# Fitting a nanobody to an Aeropyrum protein

A glutamate stands out among the alanines and valines on the strands of this binding site, beside helices that mix acidic and hydrophobic side chains. The target is a plant antimicrobial peptide domain-containing protein from Aeropyrum, or possibly one domain of it. Every structure and binding effect here is computed, and none is measured.

Target sequence: MGSGDNGRESLEEALERTLEELSLLIGKKLVGVALSTYALELVFEDCRVVAVSPSPGIPELRVSSLEEGECRCLKECLEKHGIGKEETQDCMDACIESTYKEAGGGEG

Starting nanobody: QVQLVESGGGLVQPGRSLRLSCAASGYDLGGNYVAWYRQAPGKQRELVASIFLSDIIKYADSVKGRFTISRDNGKNTVYLQMNSLKPEDTAVYYCNVKSLGYWGQGTQVTVSS

Folding the sequences together gives this model.
């Protein structure tokens, strides 16, 4: 419990934080994946995303969360069309537009 | 709190390139859906490109092969690389995060000789 830190996170602190975030995924189902030239992304049933990016020396790993609407859309589109399909891209665009258009009465 | 700041616009000659940035603060974009739109004077705003995660990407037909959308989640930023620019690309370009219902202020791109 280091109260003297000036807010700068050490490598060891970053690794510990990342491990803690990853531990929340134990037992969760993998529901989506994406792979590009620059990242592997794993999407879990609780809408958390683990992104792994190669780099010289130390791989970069980040844990983030999808918004509820995006997560629902991804699950539906992957189930309907599969991974790596142009139809999945079109499905996501349409689903996102519909999801937030239905809530769009709040646009000012 | 949440801000989206577009930058990288300018005046360029046809055939040149620009790289637009959409930097978010107060909100972690993560892999969430982000889109670039553009609006020319007197016209409707139109979708240019969208990205979800790093690899679920769509382009308007008019920009396919010339524009590339990408993200750097370490910098909480989404980019639009615009190559082989044409006068028809002249517009204000806006970054949009649909789940927030938020638009940036836009960055002007003008392509003319």
């Amino acid at each position: 419990m280091g109260s003297g830190d000036n807010g700068r996170e050490s490598l060891e602190e970053a690794l510990e934080r990342t491990l803690e975030e990853l531990s929340l995924l134990i037992g969760k189902k993998l529901v989506g994946v994406a792979l590009s030239t620059y990242a592997l992304e794993l999407v879990f049933e609780d809408c958390r995303v683990v992104a792994v990016s190669p780099s010289p020396g130390i791989p970069e790993l980040r844990v983030s969360s999808l918004e509820e609407g995006e997560c629902r859309c991804l699950k539906e589109c992957l189930e309907k069309h599969g991974i790596g399909k142009e139809e999945t891209q079109d499905c996501m665009d349409a689903c996102i537009e519909s999801t937030y258009k239905e809530a769009g009465g709040g646009e000012g | 709190q949440v801000q989206l700041v577009e930058s990288g616009g300018g005046l360029v000659q046809p055939g040149r390139s620009l790289r637009l940035s959409c930097a978010a603060s107060g909100y972690d974009l993560g892999g969430n859906y982000v889109a670039w739109y553009r609006q020319a004077p007197g016209k409707q705003r139109e979708l240019v490109a969208s990205i979800f995660l790093s690899d679920i990407i769509k382009y308007a037909d008019s920009v396919k092969g010339r524009f590339t959308i990408s993200r750097d989640n370490g910098k909480n930023t989404v980019y639009l690389q615009m190559n082989s620019l044409k006068p028809e690309d002249t517009a204000v370009y806006y970054c949009n995060v649909k789940s927030l219902g938020y638009w940036g202020q836009g960055t002007q791109v003008t392509v003319s000789s």

Numbering is sequential along each chain, with no antibody scheme. All substitutions are in the binder, and each candidate is compared with the baseline, the best design so far.

## Val for Leu53, Phe for Lys98

Q: Is valine in place of Leu53, with phenylalanine in place of Lys98, predicted to strengthen or weaken binding?

A: Predicted to weaken it greatly. In the baseline, Leu53 rests against target Ala34, Glu41, Val43 and Val49, while Lys98 forms a salt bridge with target Glu97. The candidate has no reliable placement, so lost reach and lost charge are only possible explanations.

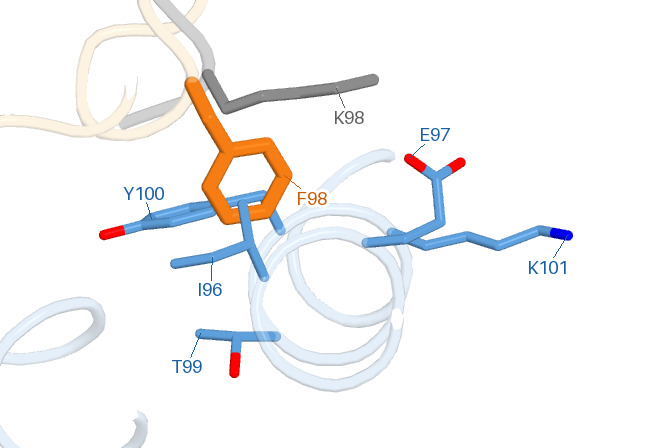
Phenylalanine (orange) in place of Lys98 (gray), overlaid on the baseline pose, with target residues including Ile96, Glu97 and Tyr100 (blue). Only one of the repeated predictions is pictured each time, with dashes for its possible hydrogen bonds; only those that persist from model to model count as bonds in the text.

## Leu for Asn32, Arg for Lys98

Q: Suppose the binder has leucine in place of Asn32 and arginine in place of Lys98. What happens to binding?

A: It is expected to weaken sharply, and no trustworthy complex emerges. Leucine cannot reproduce Asn32's side-chain hydrogen bonding to the target backbone at Ser65. Arginine keeps lysine's charge but changes its shape, so either substitution could be responsible.

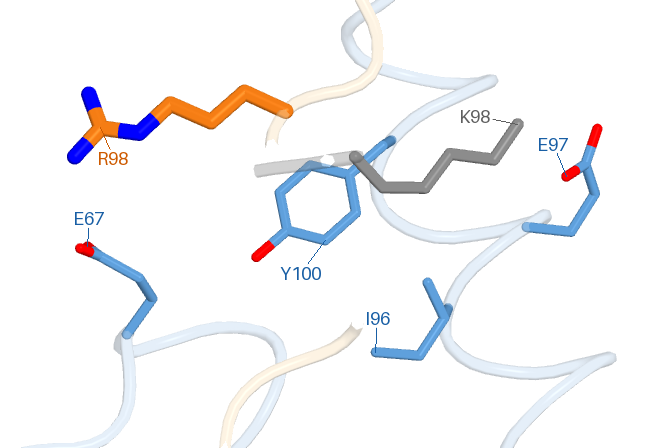
Arginine in place of Lys98, overlaid on the baseline pose near target Glu67, Ile96, Glu97 and Tyr100.

## Leu for Gly31, Tyr for Phe52

Q: What is the expected outcome of leucine in place of Gly31 and tyrosine in place of Phe52?

A: Much weaker predicted binding, with an uncertain pose. Gly31 only grazes the target, whereas Phe52 nestles among target Leu66, Glu70, Leu74 and Met92. Leucine may strain the loop, or the added hydroxyl may suit that largely hydrophobic patch poorly.

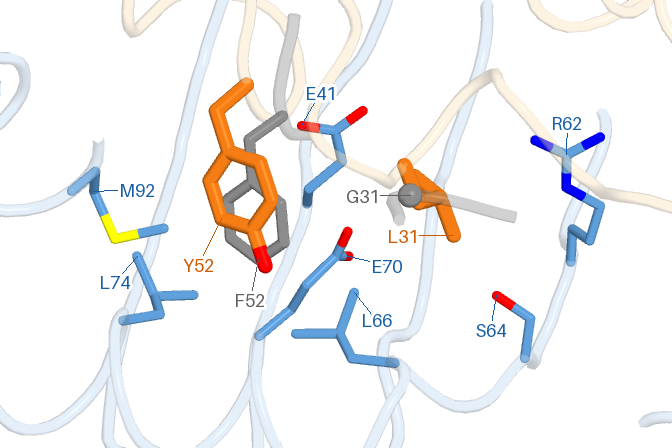
Tyrosine in place of Phe52 and leucine in place of Gly31, with target Ser64, Leu66, Glu70, Leu74 and Met92.

## Phe for Tyr27, His for Lys58

Q: Does phenylalanine in place of Tyr27, with histidine in place of Lys58, strengthen or weaken predicted binding?

A: Predicted to weaken it. Removing the hydroxyl removes Tyr27's hydrogen bond to target Glu67. Histidine, shorter and mostly neutral, still touches target Asp93 but loses the salt bridge to Asp90. The starting design remains the baseline.

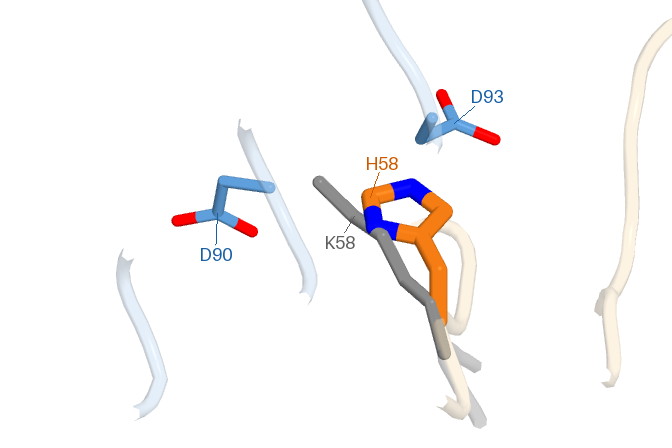
Histidine in place of Lys58, beside target Asp90 and Asp93.

## Lys for Asn32, Arg for Ser50

Q: Suppose lysine goes in place of Asn32 and arginine in place of Ser50. How does binding respond?

A: It is predicted to improve, and both substitutions enter the baseline. Lys32 keeps the hydrogen bond to the backbone of target Ser65, while Arg50 turns a hydrogen bond with target Asp93 into a salt bridge. Added positive charge plausibly suits this acidic surface, even though binder Lys58 loses its contacts.

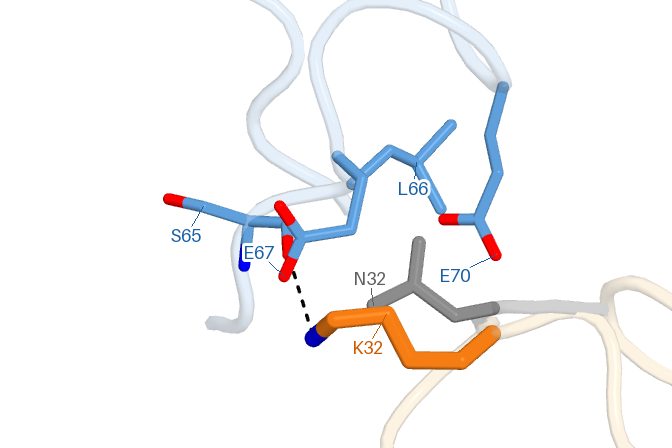
Lysine in place of Asn32, with target Ser65, Leu66, Glu67 and Glu70.

## His for Lys32, Tyr for Ser99

Q: What outcome is expected from histidine in place of Lys32 and tyrosine in place of Ser99?

A: A large drop in computed binding. His32 hydrogen-bonds to target Ser64 and Glu70 instead of the Ser65 backbone, and Tyr99 loses serine's contact with target Tyr100. The binder shifts, perhaps to accommodate the rings.

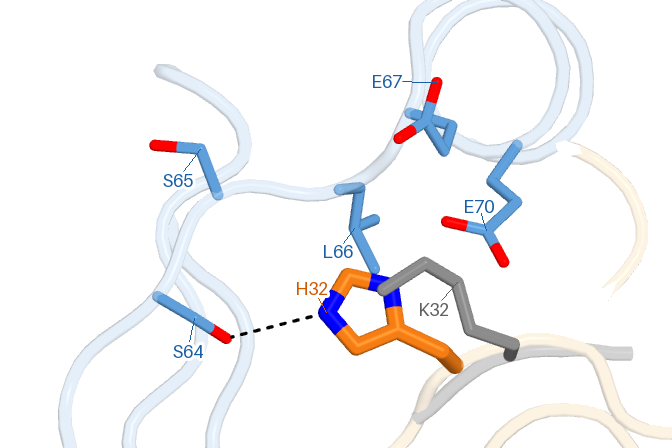
Histidine in place of Lys32, near target Ser64 through Glu67 and Glu70.

## Leu for Gly30, Tyr for Ile56

Q: Is leucine in place of Gly30, with tyrosine in place of Ile56, predicted to strengthen or weaken binding?

A: Predicted to strengthen it, and both are carried forward. Where glycine hardly reaches the target, Leu30 lies against its Val49, Ala51, Arg62 and Ser64. Tyr56 keeps isoleucine's contacts with target Gln89 and Met92 and adds Ala34, Leu74 and Thr88. Both seem to fill unused space, though their shares cannot be separated.

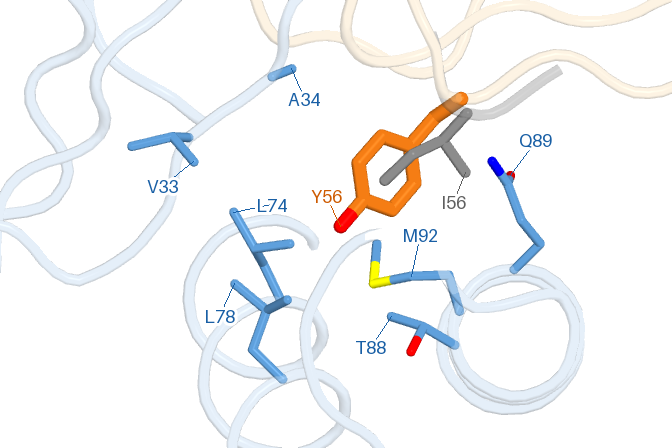
Tyrosine in place of Ile56, among target Ala34, Leu74, Thr88, Gln89 and Met92.

## Ser for Arg50, Thr for Ser54

Q: Suppose a candidate has serine in place of Arg50 and threonine in place of Ser54. What happens to binding?

A: Little change is predicted, so the baseline stays. Ser50 trades the salt bridge with target Asp93 for a hydrogen bond, while Thr54 adds packing against target Ala34, Leu35 and Ala39. A loss and a gain may cancel, or both may be small.

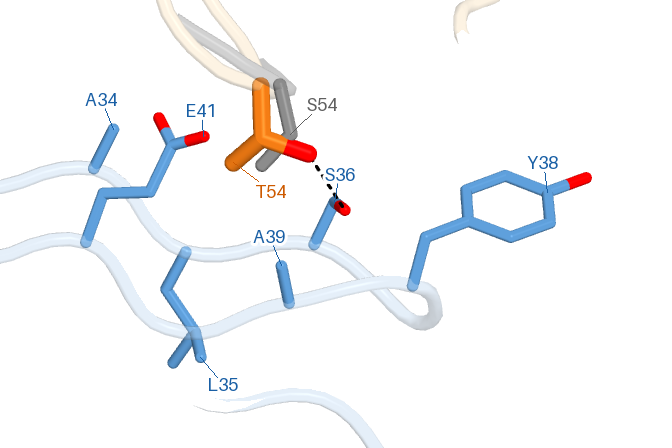
Threonine in place of Ser54, with target Ala34, Leu35, Ser36, Ala39 and Glu41.

## Gly for Leu30, Lys for Ser54

Q: What is the expected outcome of glycine in place of Leu30 and lysine in place of Ser54?

A: Diminished binding is predicted. Glycine gives up leucine's packing on the strands. Lys54 loses serine's side-chain hydrogen bonds to target Ser36 and Glu41 and forms no salt bridge in return, despite touching that glutamate.

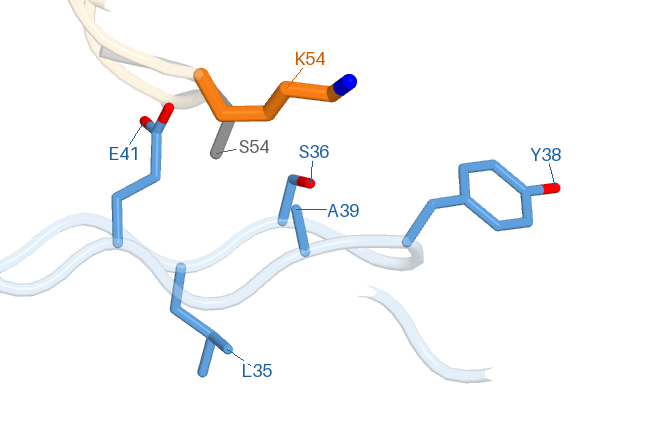
Lysine in place of Ser54, near target Ser36, Ala39 and Glu41.

## Thr for Asp28, Ser for Phe52

Q: Does threonine in place of Asp28, with serine in place of Phe52, strengthen or weaken modelled binding?

A: Predicted to weaken it severely, leaving no dependable pose. Threonine lacks the charge for Asp28's salt bridge with target Arg62, and serine is probably too small and polar to cover target Leu66, Leu74 and Met92 as Phe52 does.

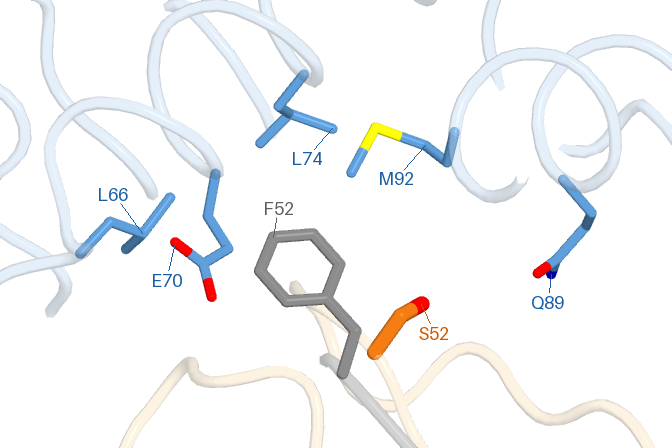
Serine in place of Phe52, overlaid on the baseline pose with target Leu66, Glu70, Leu74 and Met92.

## Leu for Arg50, Gly for Ser99

Q: Suppose leucine goes in place of Arg50 and glycine in place of Ser99. How does binding respond?

A: It is expected to fall steeply. Leucine offers target Asp93 no polar partner and makes no lasting contact. Gly99 loses touch with target Glu67 and only brushes Tyr100, and it may also loosen the binder's CDR3 loop.

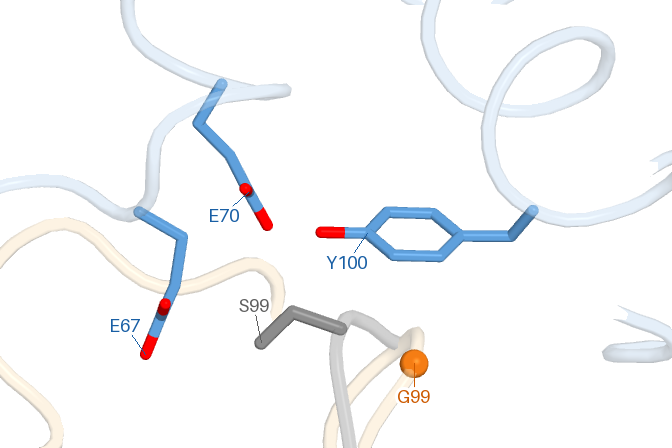
Glycine in place of Ser99, near target Glu67, Glu70 and Tyr100.

## Thr for Ser54, Arg for Leu100

Q: What outcome is expected from threonine in place of Ser54 and arginine in place of Leu100?

A: Improved predicted binding, and both join the baseline. Binder Leu100 has no stable contact, but arginine there forms a salt bridge with target Glu67. Thr54 again broadens the packing while keeping the hydrogen bond to target Ser36. The new charge pair is a plausible contributor, but neither substitution is tested alone.

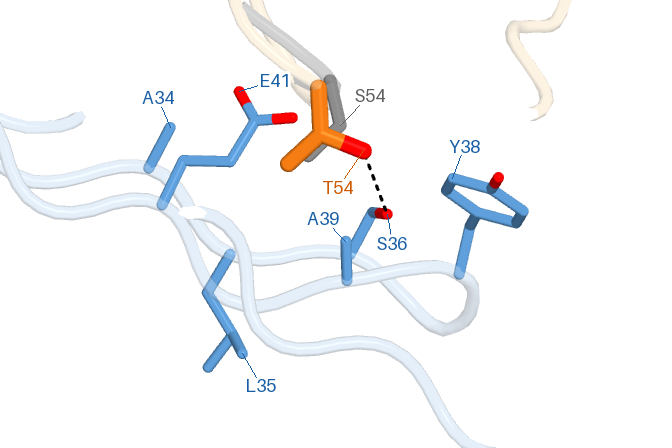
Threonine in place of Ser54, beside target Ala34, Leu35, Ser36, Tyr38, Ala39 and Glu41.

## Thr for Arg50, Asn for Ser99

Q: Is threonine in place of Arg50, with asparagine in place of Ser99, predicted to strengthen or weaken binding?

A: Predicted to weaken it greatly. Thr50 loses arginine's links to target Gln89 and Asp93. Asn99 gains a hydrogen bond to target Glu67, but the backbone of binder Tyr33 loses its bond to target Glu70. Since serine at position 50 keeps contact with Asp93 and appears tolerated, losing that contact may matter more than losing the charge.

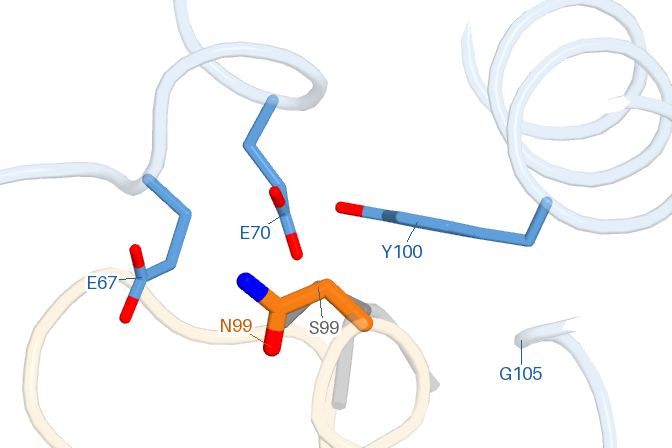
Asparagine in place of Ser99, with target Glu67, Glu70 and Tyr100.

## Pro for Asp55, Asn for Gly101

Q: Suppose the binder has proline in place of Asp55 and asparagine in place of Gly101. What happens to binding?

A: It is predicted to weaken. Asp55 hydrogen-bonds to the backbone of target Leu35 and, through its own backbone, to target Gln89. Proline keeps only a contact with target Ala34, and its rigid ring may distort the loop. Asn101, like glycine, merely skims the target.

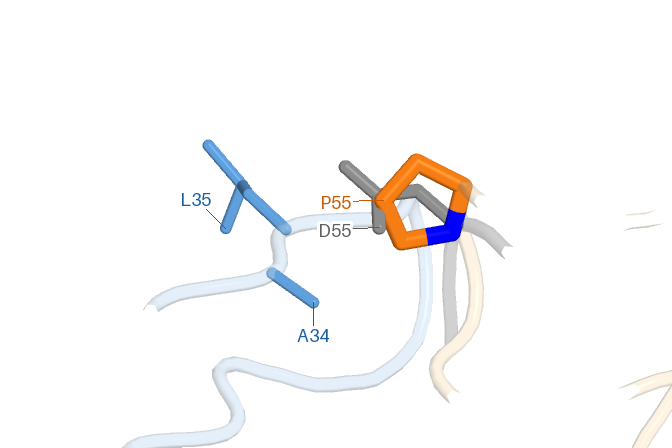
Proline in place of Asp55, beside target Ala34 and Leu35.

## Pro for Gly31, Ile for Thr54

Q: What is the expected outcome of proline in place of Gly31 and isoleucine in place of Thr54?

A: Weaker computed binding. Isoleucine covers the same residues as threonine but has no hydroxyl for target Ser36. Pro31 gains packing against target Val49, Ser65 and Leu66, while binder Leu30 loses its hold on Val49. The new packing apparently fails to repay the losses.

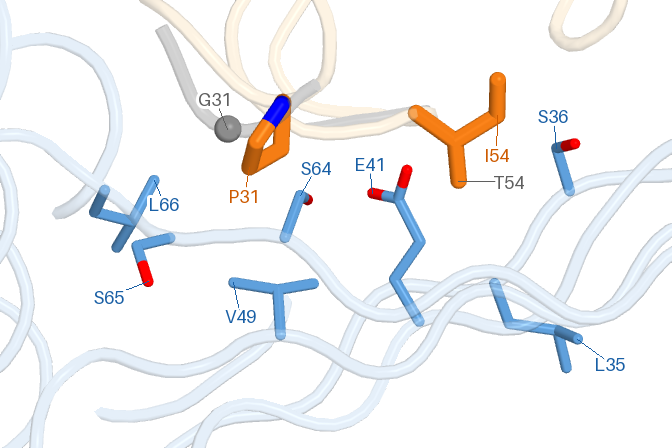
Isoleucine in place of Thr54 and proline in place of Gly31, with target Ser36, Glu41, Val49, Ser65 and Leu66.

## Trp for Asp55, His for Tyr56

Q: Does tryptophan in place of Asp55, with histidine in place of Tyr56, strengthen or weaken predicted binding?

A: Predicted to weaken it. Trp55 keeps the backbone bond to target Gln89 but lets go of Leu35. The smaller His56 no longer reaches target Ala34, Leu74 or Thr88. Either loss could account for the decline.

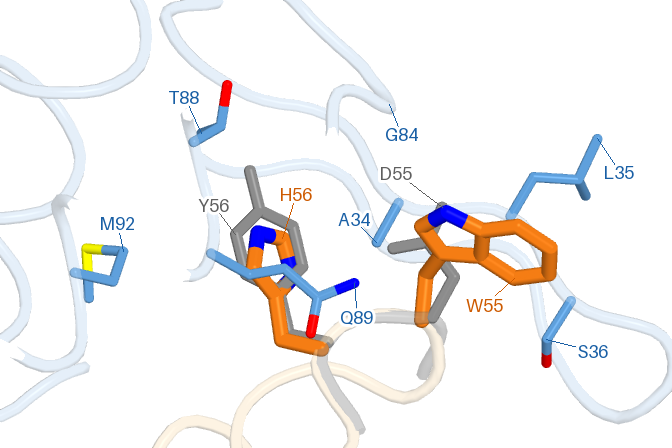
Histidine in place of Tyr56 and tryptophan in place of Asp55, among target Ala34, Leu35, Thr88, Gln89 and Met92.

## What this target wants

The best design carries Leu30, Lys32, Arg50, Thr54, Tyr56 and Arg100, and is predicted to bind far better than the starting nanobody.

Final sequence: QVQLVESGGGLVQPGRSLRLSCAASGYDLLGKYVAWYRQAPGKQRELVARIFLTDYIKYADSVKGRFTISRDNGKNTVYLQMNSLKPEDTAVYYCNVKSRGYWGQGTQVTVSS

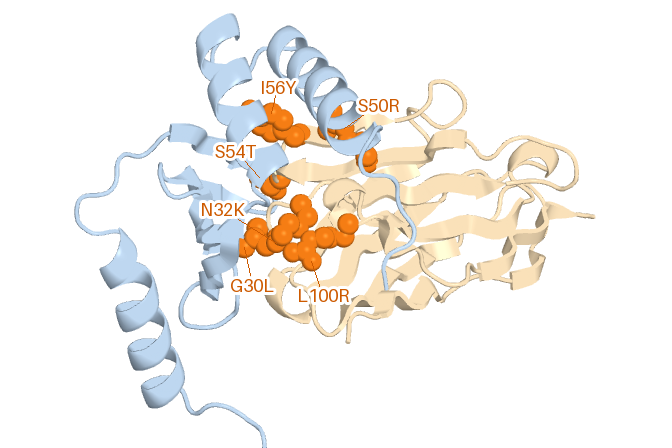
The final complex, with the target pale blue, the binder pale orange and the side chains that differ from the start as orange spheres.

Because the substitutions come in pairs, preferences at single positions are inferences. The predictions favor positive side chains that reach the target's acids: binder Arg50 to Asp93, Lys58 to Asp90 and Asp93, Lys98 to Glu97, and Arg100 to Glu67. Binder Asp28 supplies the reverse pairing with target Arg62.

They also favor well-fitted hydrophobic bulk, with binder Leu30 and Leu53 on the strands and the rings of Phe52 and Tyr56 against target Leu74 and Met92. Polar groups complete the fit: binder Tyr27 bonds to target Glu67, Tyr33 to Asp93, a small hydroxyl side chain at 54 to Ser36, and Lys32 and Asp55 to the target backbone.

The predictions argue against leaving target Asp93 without a partner at binder position 50, removing the hydroxyl at 54, or shrinking Leu30 or Tyr56. Every candidate that alters binder Phe52, Lys98 or Ser99 has far weaker predicted binding, so those residues are best kept.